The most distinctive residue of this site is an aspartate near the end of a β-strand, an exposed negative charge with a second aspartate in a loop close by and glutamates on the neighboring helix. The target is a HicB family antitoxin from the bacterium Blautia, possibly a single domain of it; such antitoxins neutralize a partner toxin, HicA. The binder is a nanobody, a single antibody domain that reaches its target mainly through three loops, CDR1, CDR2 and CDR3. Residues in both chains are numbered sequentially along the sequences shown, not by an antibody scheme.

Target sequence: MNYSVILKYSSTDQCYIISVPDLPGCMADGNTPNEAYENIKTVIEEYIEAAHMEDRKIPEPSFGNEL

Starting nanobody: QVQLVESGGGLVQPRGSLRLSCAASGFSFSVRRMSWYRQAPGKEREMVSTISHKHGNTNYSDSVKGRFTISRDNAKNTVYLHMNSLKPEDTAVYYCNALGYYPAPWGQGTQVTVSS

Co-folded model of the target and the binder:
């Protein structure tokens, strides 16, 4: 399942922050855009695994589909 | 099984120092932003400091900036909070958290008490 991501630079943290709009609380960071993207892939996998282990529903990817 | 175990708290005199530790397990620690929070009696839990997935990219609340230092050791899956120049208003239960995990895992915390 492919989720949309939002990548932004945080001047406060001096790093890139990447988040998943459809998955509340799912975020990662990196010193470069590529590093943030590699890290969020791991975080998404663990987020989904934890939800399945807890029988929680996971929102389907929907962000940005109207673009 | 995500677990976060805080330790290192205690009773300390004003202007004293403490080092808190947070041992993490059950998730990919090295790719996660880690944060320290604190909660004083009757107050909401507040952010104290954050550190990106690598050492060096840190942020602090105004109330602790210049006095507290966050660090991490990815080989030990541990995040630290070095607290210097402690004040009575720093009295609280301190918690760490691994951002990006839902629901956010909270440990039992570690009590820091600064005598007045």
């Amino acid at each position: 399942m492919n989720y949309s991501v939002i990548l932004k630079y945080s001047s406060t943290d001096q790093c890139y922050i990447i988040s998943v709009p459809d998955l509340p609380g799912c975020m990662a960071d990196g010193n470069t855009p590529n590093e943030a993207y590699e890290n969020i892939k791991t975080v998404i996998e663990e987020y989904i695994e934890a939800a399945h282990m807890e029988d929680r529903k996971i929102p389907e990817p929907s962000f940005g589909n109207e673009l | 099984q995500v677990q976060l175990v805080e330790s290192g708290g205690g009773l300390v005199q004003p202007r004293g120092s403490l080092r808190l530790s947070c041992a993490a397990s059950g998730f990919s620690f090295s790719v996660r932003r880690m944060s320290w929070y604190r909660q004083a009696p009757g107050k909401e839990r507040e952010m104290v400091s954050t550190i990106s997935h690598k050492h060096g990219n840190t942020n602090y609340s105004d109330s602790v900036k210049g006095r507290f230092t966050i660090s991490r050791d990815n080989a030990k899956n541990t995040v630290y909070l070095h607290m210097n120049s402690l004040k009575p208003e720093d009295t609280a239960v301190y918690y760490c958290n691994a951002l990006g995990y839902y629901p956010a895992p909270w440990g039992q915390g570690t009590q820091v008490t600064v005598s007045s």

The aspartate is D29, its neighbor is D13, and the helix glutamates are E35 and E46. The starting nanobody met them largely with CDR1 and CDR2. Its R33 formed salt bridges with target D13 and D29, its R32 paired with target E46 and packed on V43, and its K54 paired with target E35. Binder S28 hydrogen-bonded to E46 through both backbone and side chain, H53 hydrogen-bonded to D29 and E35, and V31 packed on target N39 and T42. From CDR3, Y102 packed on target Y47 and R56, with a backbone hydrogen bond to R56, while the backbones of binder G100 and target G25 were bonded to each other.

All structures and binding effects described here were computed by a model, not measured at the bench, so whether any of these designs really binds is unknown. Each round changed the best design so far, the incumbent, and compared the result with it.

The first round made two CDR1 substitutions, S28E and V31F. The pair was predicted to bind far more weakly, and the incumbent stayed. S28 had been bonded to target E46, and V31 had packed on N39 and T42. The model gave no trustworthy placement for the variant, so its new contacts are unknown. A likely contributor is charge: glutamate at position 28 brings a second negative group toward E46. The effect of the larger phenylalanine can't be separated from it.

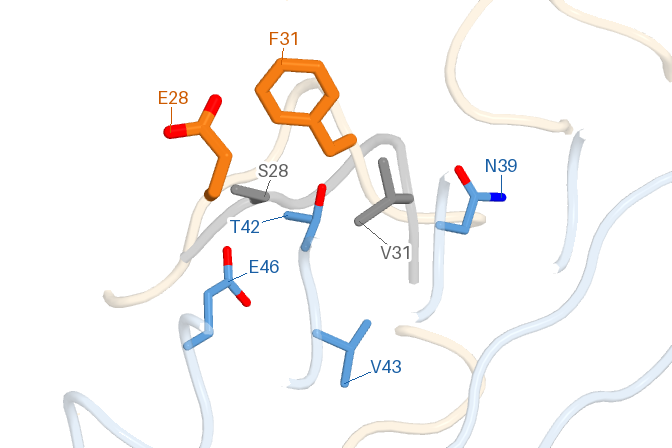
Close-up of S28E and V31F near target residues N39, T42, V43 and E46, with the old side chains gray, the new ones orange and the target's residues blue. Dashes in these pictures mark polar contacts in a single prediction; the text counts only contacts that most of the models share.

The next round joined K54Y in CDR2 to G100L in CDR3. Together they were computed to be unfavorable, and the incumbent was kept. K54 had made a salt bridge with target E35; G100 had met G25 backbone to backbone. Leucine puts a side chain where glycine has none, and the added bulk may have disturbed that close approach. This is only an inference, since the two changes came together and the modelled complex was too uncertain to read.

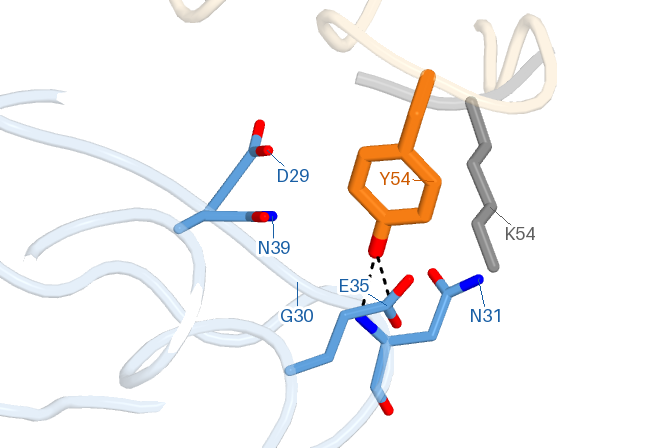
Close-up of K54Y near target residues D29, G30, N31, E35 and N39.

P103N, a single CDR3 substitution, followed. It brought a predicted loss of affinity, so the incumbent carried on unchanged. P103 had made only slight contact with target R56, and the model was unsure where the asparagine variant would sit. So small a contact doesn't explain the result.

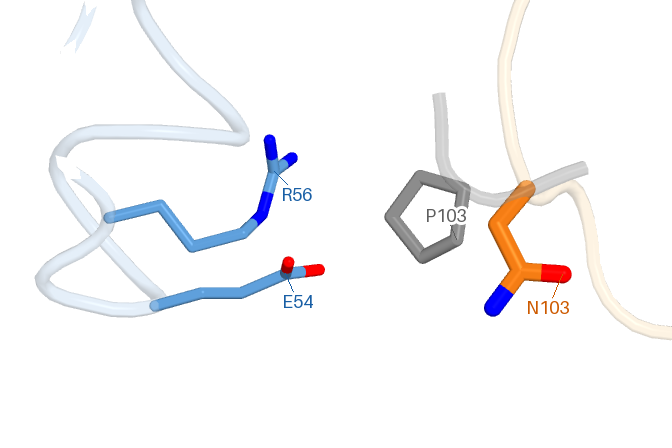
Close-up of P103N near target residues E54 and R56.

The following round combined S52A in CDR2 with Y102L in CDR3. The double variant was predicted to bind worse, and it was set aside. S52 had only grazed target D29, whereas Y102 had packed on Y47 and R56 and held R56 through its backbone. Leucine is nonpolar but not aromatic, so a poorer match to Y47 is one plausible reason. With no dependable model of the variant, and two positions altered, that remains tentative.

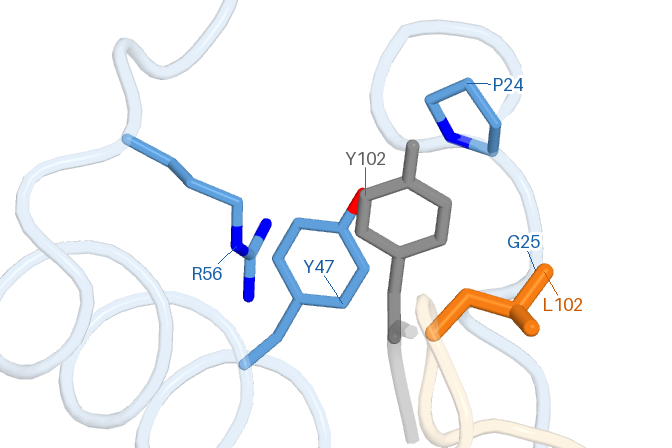
Close-up of Y102L near target residues P24, G25, Y47 and R56.

Three substitutions came next: S28R, V31D and Y102R. The combination was expected to reduce affinity severely, and the incumbent held. It altered the contacts to target E46, to N39 and T42, and to Y47 and R56 all at once, and no reliable arrangement emerged. Arginine at position 102 would put positive charge near the target's own R56, a probable source of repulsion. How much each of the three changes contributed can't be told.

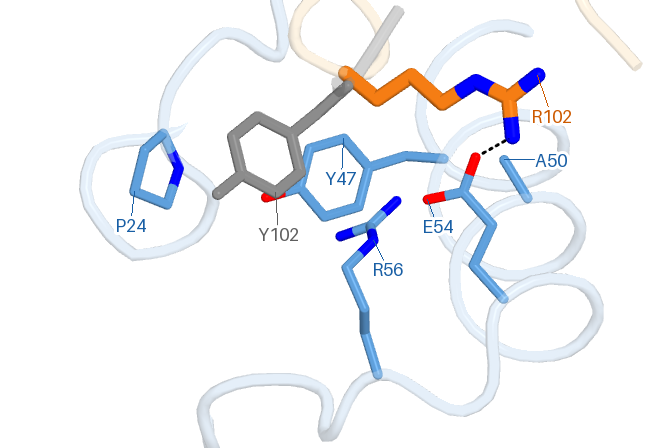
Close-up of Y102R near target residues P24, Y47, A50, E54 and R56.

V31N then tested position 31 by itself. The substitution was computed to be strongly unfavorable, and the incumbent remained. Here the loss belongs to one residue. Valine had packed on target N39 and T42; asparagine is polar and makes a poorer packing surface, which is the likeliest reason. The variant's own contacts could not be read with confidence.

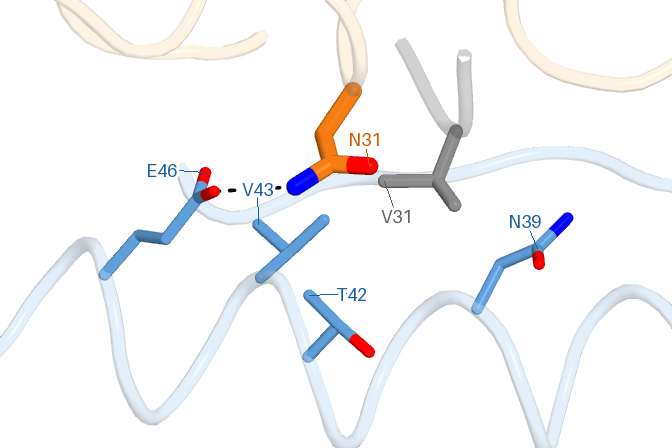
Close-up of V31N near target residues N39, T42, V43 and E46.

Position 103 returned with P103D. This too was predicted to bind more weakly, and the incumbent went forward as before. On charge alone, an aspartate near the target's R56 might have seemed welcome, yet no benefit was predicted. Proline's contact with R56 was slight, the variant's placement was unclear, and the contacts leave the loss unexplained.

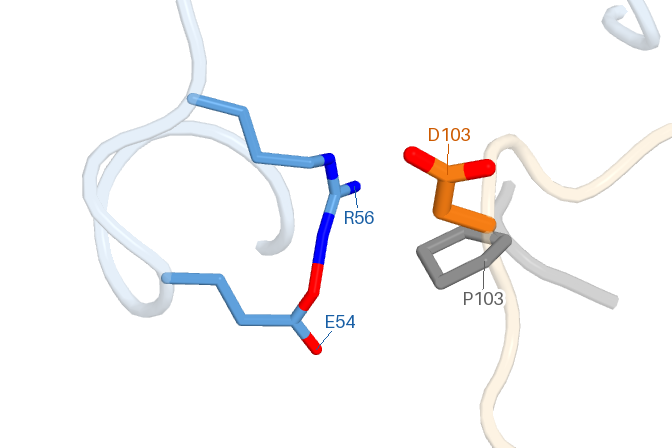
Close-up of P103D near target residues E54 and R56.

R32I was the next single substitution, in CDR1. A large predicted loss followed, and the incumbent was retained. R32 had done two jobs, packing on target V43 and forming a salt bridge with E46. Isoleucine is nonpolar and carries no charge, so it cannot replace the salt bridge, and that probably accounts for much of the effect. The model didn't settle on a clear position for the variant.

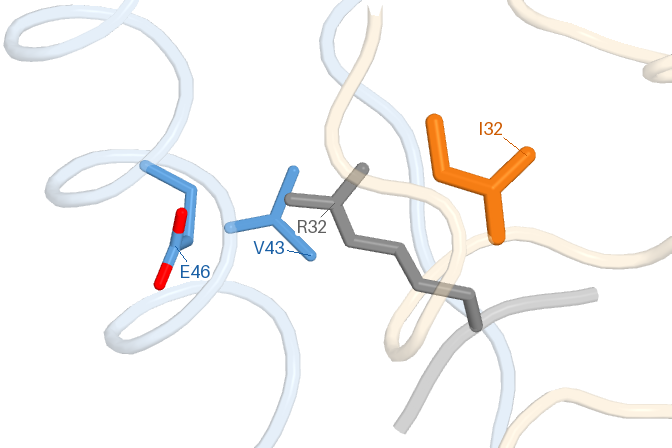
Close-up of R32I near target residues V43 and E46.

Two adjacent CDR3 residues changed in the round that followed, G100L and Y101N. The pair was expected to bind worse, and it was not adopted. G100 had its backbone bond to target G25, and Y101 lay lightly against G25, E46 and A50. Bulk added at glycine is again a possible cause, as is the loss of an aromatic ring at 101. Neither can be singled out, and the new interface was not confidently resolved.

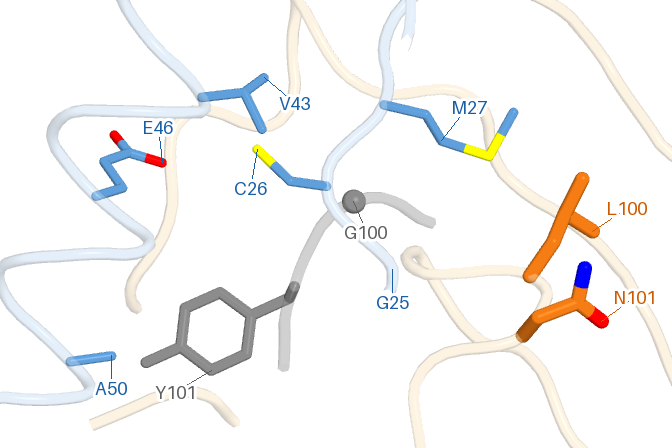
G100L and Y101N, with the variant laid onto the earlier design's pose, near target residues G25, C26, M27, V43, E46 and A50.

S52R changed a single CDR2 residue. It was predicted to bind far more tightly, and it became the new incumbent. Serine had merely brushed target D29. Arginine formed a salt bridge with D29, hydrogen-bonded to N31 and packed on C15. Opposite charges meeting is the natural explanation. Elsewhere, Y101 now packed on target E46 and Y47, while V31 lost its packing on T42, and H53 lost its hydrogen bond to E35 and its packing on G30. The predicted gain outweighed those losses.

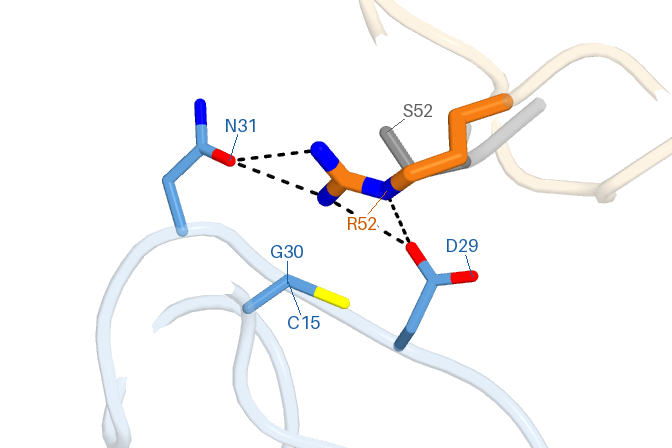
Close-up of S52R near target residues C15, D29, G30 and N31.

On this new background, V31L was paired with Y102F. The outcome was a large predicted loss, and the arginine-bearing incumbent stayed. This time the contacts could be read. L31 packed on target T42 rather than N39. F102 kept P24 and added G25 and Y47, but the backbone hydrogen bond from position 102 to R56 was gone. Y101 also let go of Y47, while H55 gained a hydrogen bond to N31 and G100 regained its backbone bond to G25. Such a mixed exchange does not account for so large a drop.

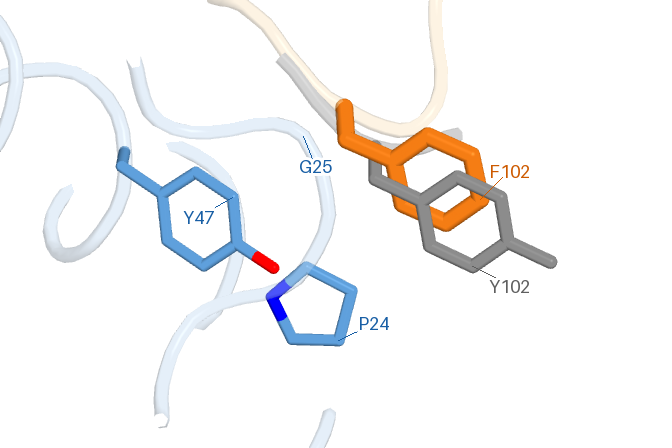
Close-up of Y102F near target residues P24, G25 and Y47.

Y101D was tried alone. It was computed to be very unfavorable, and the incumbent was unchanged. Y101 had packed on target E46, Y47 and A50. Aspartate gives up the aromatic surface and sets a negative charge near E46, so repulsion is a reasonable inference. No dependable picture of the altered interface was obtained.

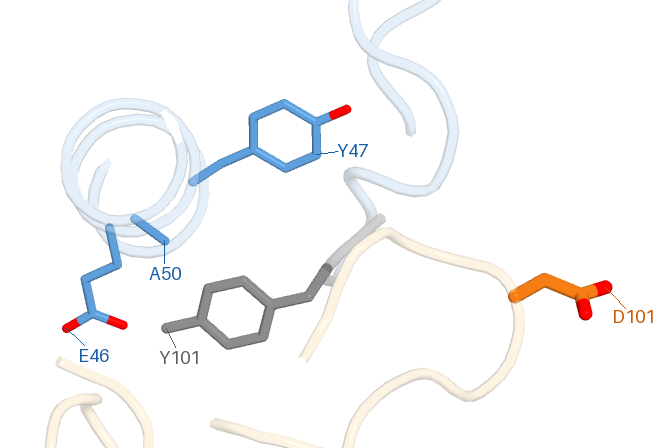
Y101D, with the variant laid onto the earlier design's pose, near target residues E46, Y47 and A50.

S28T in CDR1 and H53S in CDR2 were then introduced together. The pair was predicted to bind better, and it took over as the incumbent. T28 kept both hydrogen bonds to target E46 and also packed on T42, which the extra methyl group of threonine may have made possible. S53 gave up histidine's packing on D29 but hydrogen-bonded to it through both side chain and backbone. Y102 picked up packing on Y47. The gain belongs to the pair; neither substitution can claim it alone.

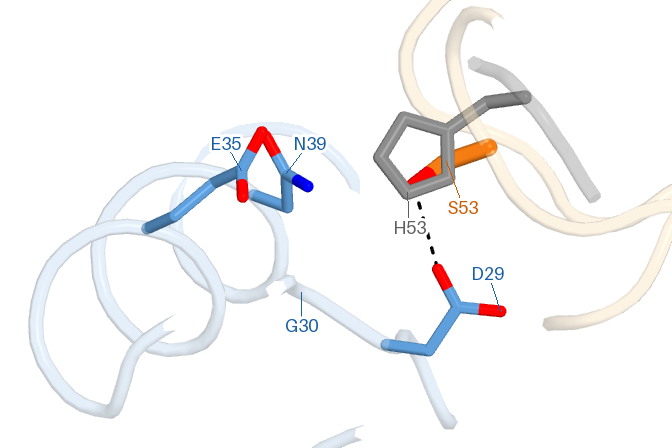
Close-up of H53S near target residues D29, G30, E35 and N39.

F27Y, T28S and V31A formed the next CDR1 combination. They were predicted to bind much more weakly, and the incumbent was kept. Position 27 touched target E46 only lightly before and after. S28 kept its hydrogen bonds to E46 but lost the packing on T42, and A31 reached N39 but no longer T42. Smaller side chains offer less to pack with, which fits those losses. The salt bridges from R52 to D29 and from K54 to E35 also disappeared, despite new hydrogen bonds from S53 to N39 and the backbone of D29, and from N57 to the backbone of Q14. The three effects cannot be divided.

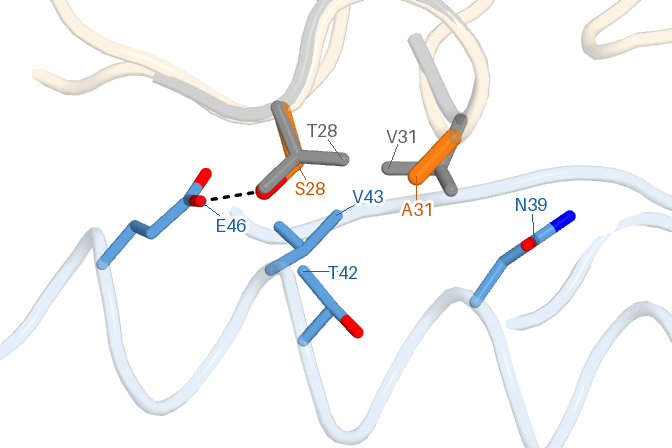
Close-up of T28S and V31A near target residues N39, T42, V43 and E46.

R52T, K54S and A104P were combined next. The set was computed to be favorable, and it became the incumbent. This is instructive, because it removed two positive charges. T52 still packed on target D29 but lost the salt bridge, the hydrogen bond to N31 and the packing on C15. S54 exchanged its salt bridge with E35 for a hydrogen bond, and packed on N31. S53 and N57 gained hydrogen bonds to the backbones of D29 and Q14, respectively. Position 104 had no steady target contact either way, and P103 lost its packing on R56. Small polar side chains may suit this stretch of CDR2, but the gain can't be assigned to any one change.

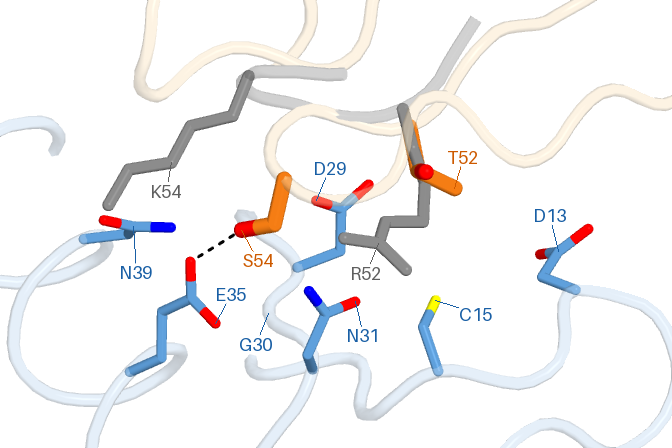
Close-up of R52T and K54S near target residues D13, C15, D29, G30, N31, E35 and N39.

The next round brought T28S, R32N and S53G together. The result was expected to reduce affinity greatly, and the incumbent was not replaced. T28 and R32 both engaged target E46, and S53 bonded to D29 through side chain and backbone. Asparagine has no charge to pair with E46, and glycine has no side chain to offer D29; either could have hurt. The variant's placement was too uncertain to say more.

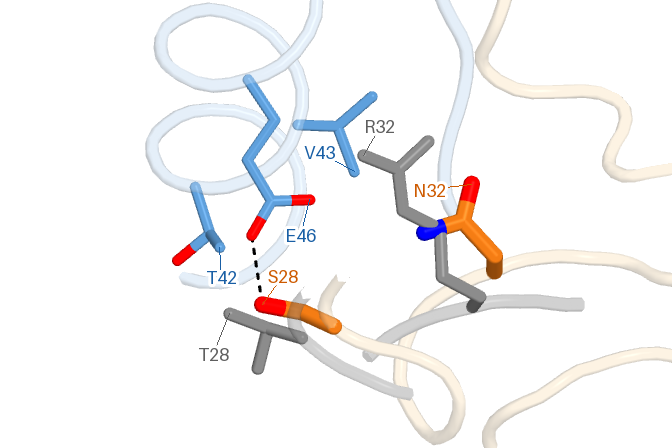
Close-up of T28S and R32N near target residues T42, V43 and E46.

R33I in CDR1 was joined by Y101H in CDR3. The double variant was predicted to bind less tightly, and the incumbent stood. R33 had formed salt bridges with target D13 and D29; I33 only packed on D29. A nonpolar side chain cannot answer those charges, the most probable reason for a loss here. H101 lost the packing on E46 and A50, keeping only light contacts. S54 shifted its hydrogen bonding from E35 to D29, so the rest of the loop was affected too, and the shares of the two substitutions are unknown.

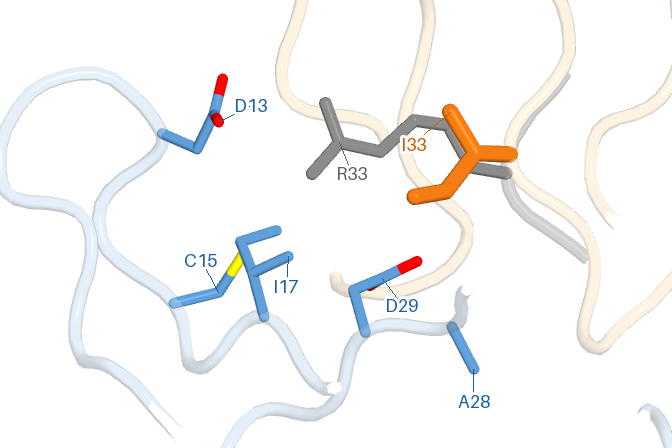
Close-up of R33I near target residues D13, C15, I17, A28 and D29.

F27V, V31G and G100H made up another triple. It was computed to be highly unfavorable, and the incumbent was left in place. G31 lost valine's packing on target N39 and T42, though its backbone bonded to that of D29. H100 packed on M27, but L99 lost its own packing there. T28 no longer packed on T42, and R33 lost its salt bridge with D29. Removing the side chain at 31 plausibly cost packing, while the contributions of 27 and 100 stay unresolved.

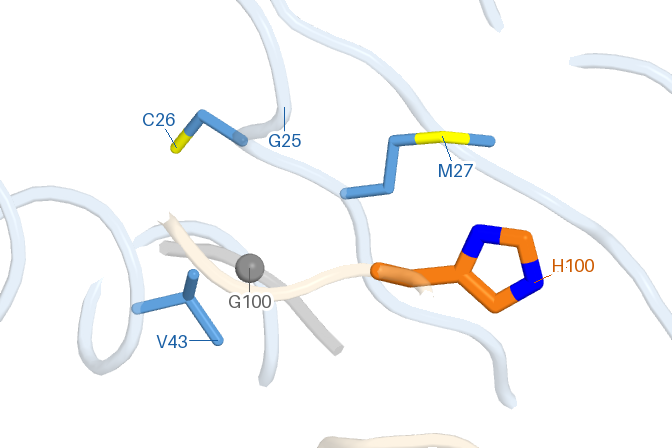
Close-up of G100H near target residues G25, C26, M27 and V43.

No later design displaced the incumbent that came from R52T, K54S and A104P, so it is the overall best. Relative to the starting nanobody it carries S28T, S52T, H53S, K54S and A104P, and it is predicted to bind far more tightly.

Best design: QVQLVESGGGLVQPRGSLRLSCAASGFTFSVRRMSWYRQAPGKEREMVSTITSSHGNTNYSDSVKGRFTISRDNAKNTVYLHMNSLKPEDTAVYYCNALGYYPPPWGQGTQVTVSS

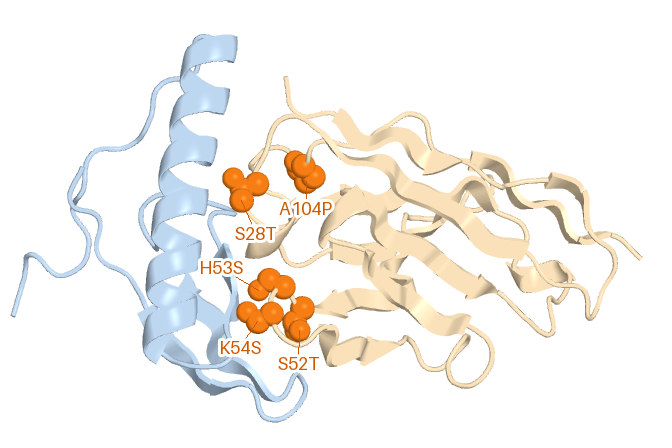
The whole final complex, with the target pale blue, the binder pale orange, and the side chains that differ from the start shown as orange spheres.

What does this target want from a binder? The predictions favor positive charge in CDR1. R32 faces target E46 and V43, and its loss alone was predicted to be severe. R33 faces D13 and D29, and its replacement was unfavorable, though only tested alongside Y101H. Between the strand and the helix, position 31 favors valine: asparagine alone was strongly unfavorable, and every other replacement also lost, always in company. Position 28 favors threonine, which bonds to E46 and packs on T42, but that preference rests on combinations.

In CDR2, the predictions favor side chains that can satisfy D29, N31 and E35. Arginine at 52 was a large predicted gain by itself, yet threonine there, with serine at 54, belonged to a set that did better still. Charge is therefore one good answer at 52, not the only one. Serine at 53 bonds well to D29, again with its credit shared.

In CDR3, the predictions favor tyrosine at 101, against E46 and A50, and aspartate there is best avoided. Tyrosine at 102, packing on P24 and Y47, and glycine at 100 both look worth keeping, although their replacements were never tested alone. Proline at 103 is favored over asparagine or aspartate for reasons the contacts do not reveal. Above all, the predictions advise against placing negative charge beside E46, or giving up the arginines that answer the target's acidic groups.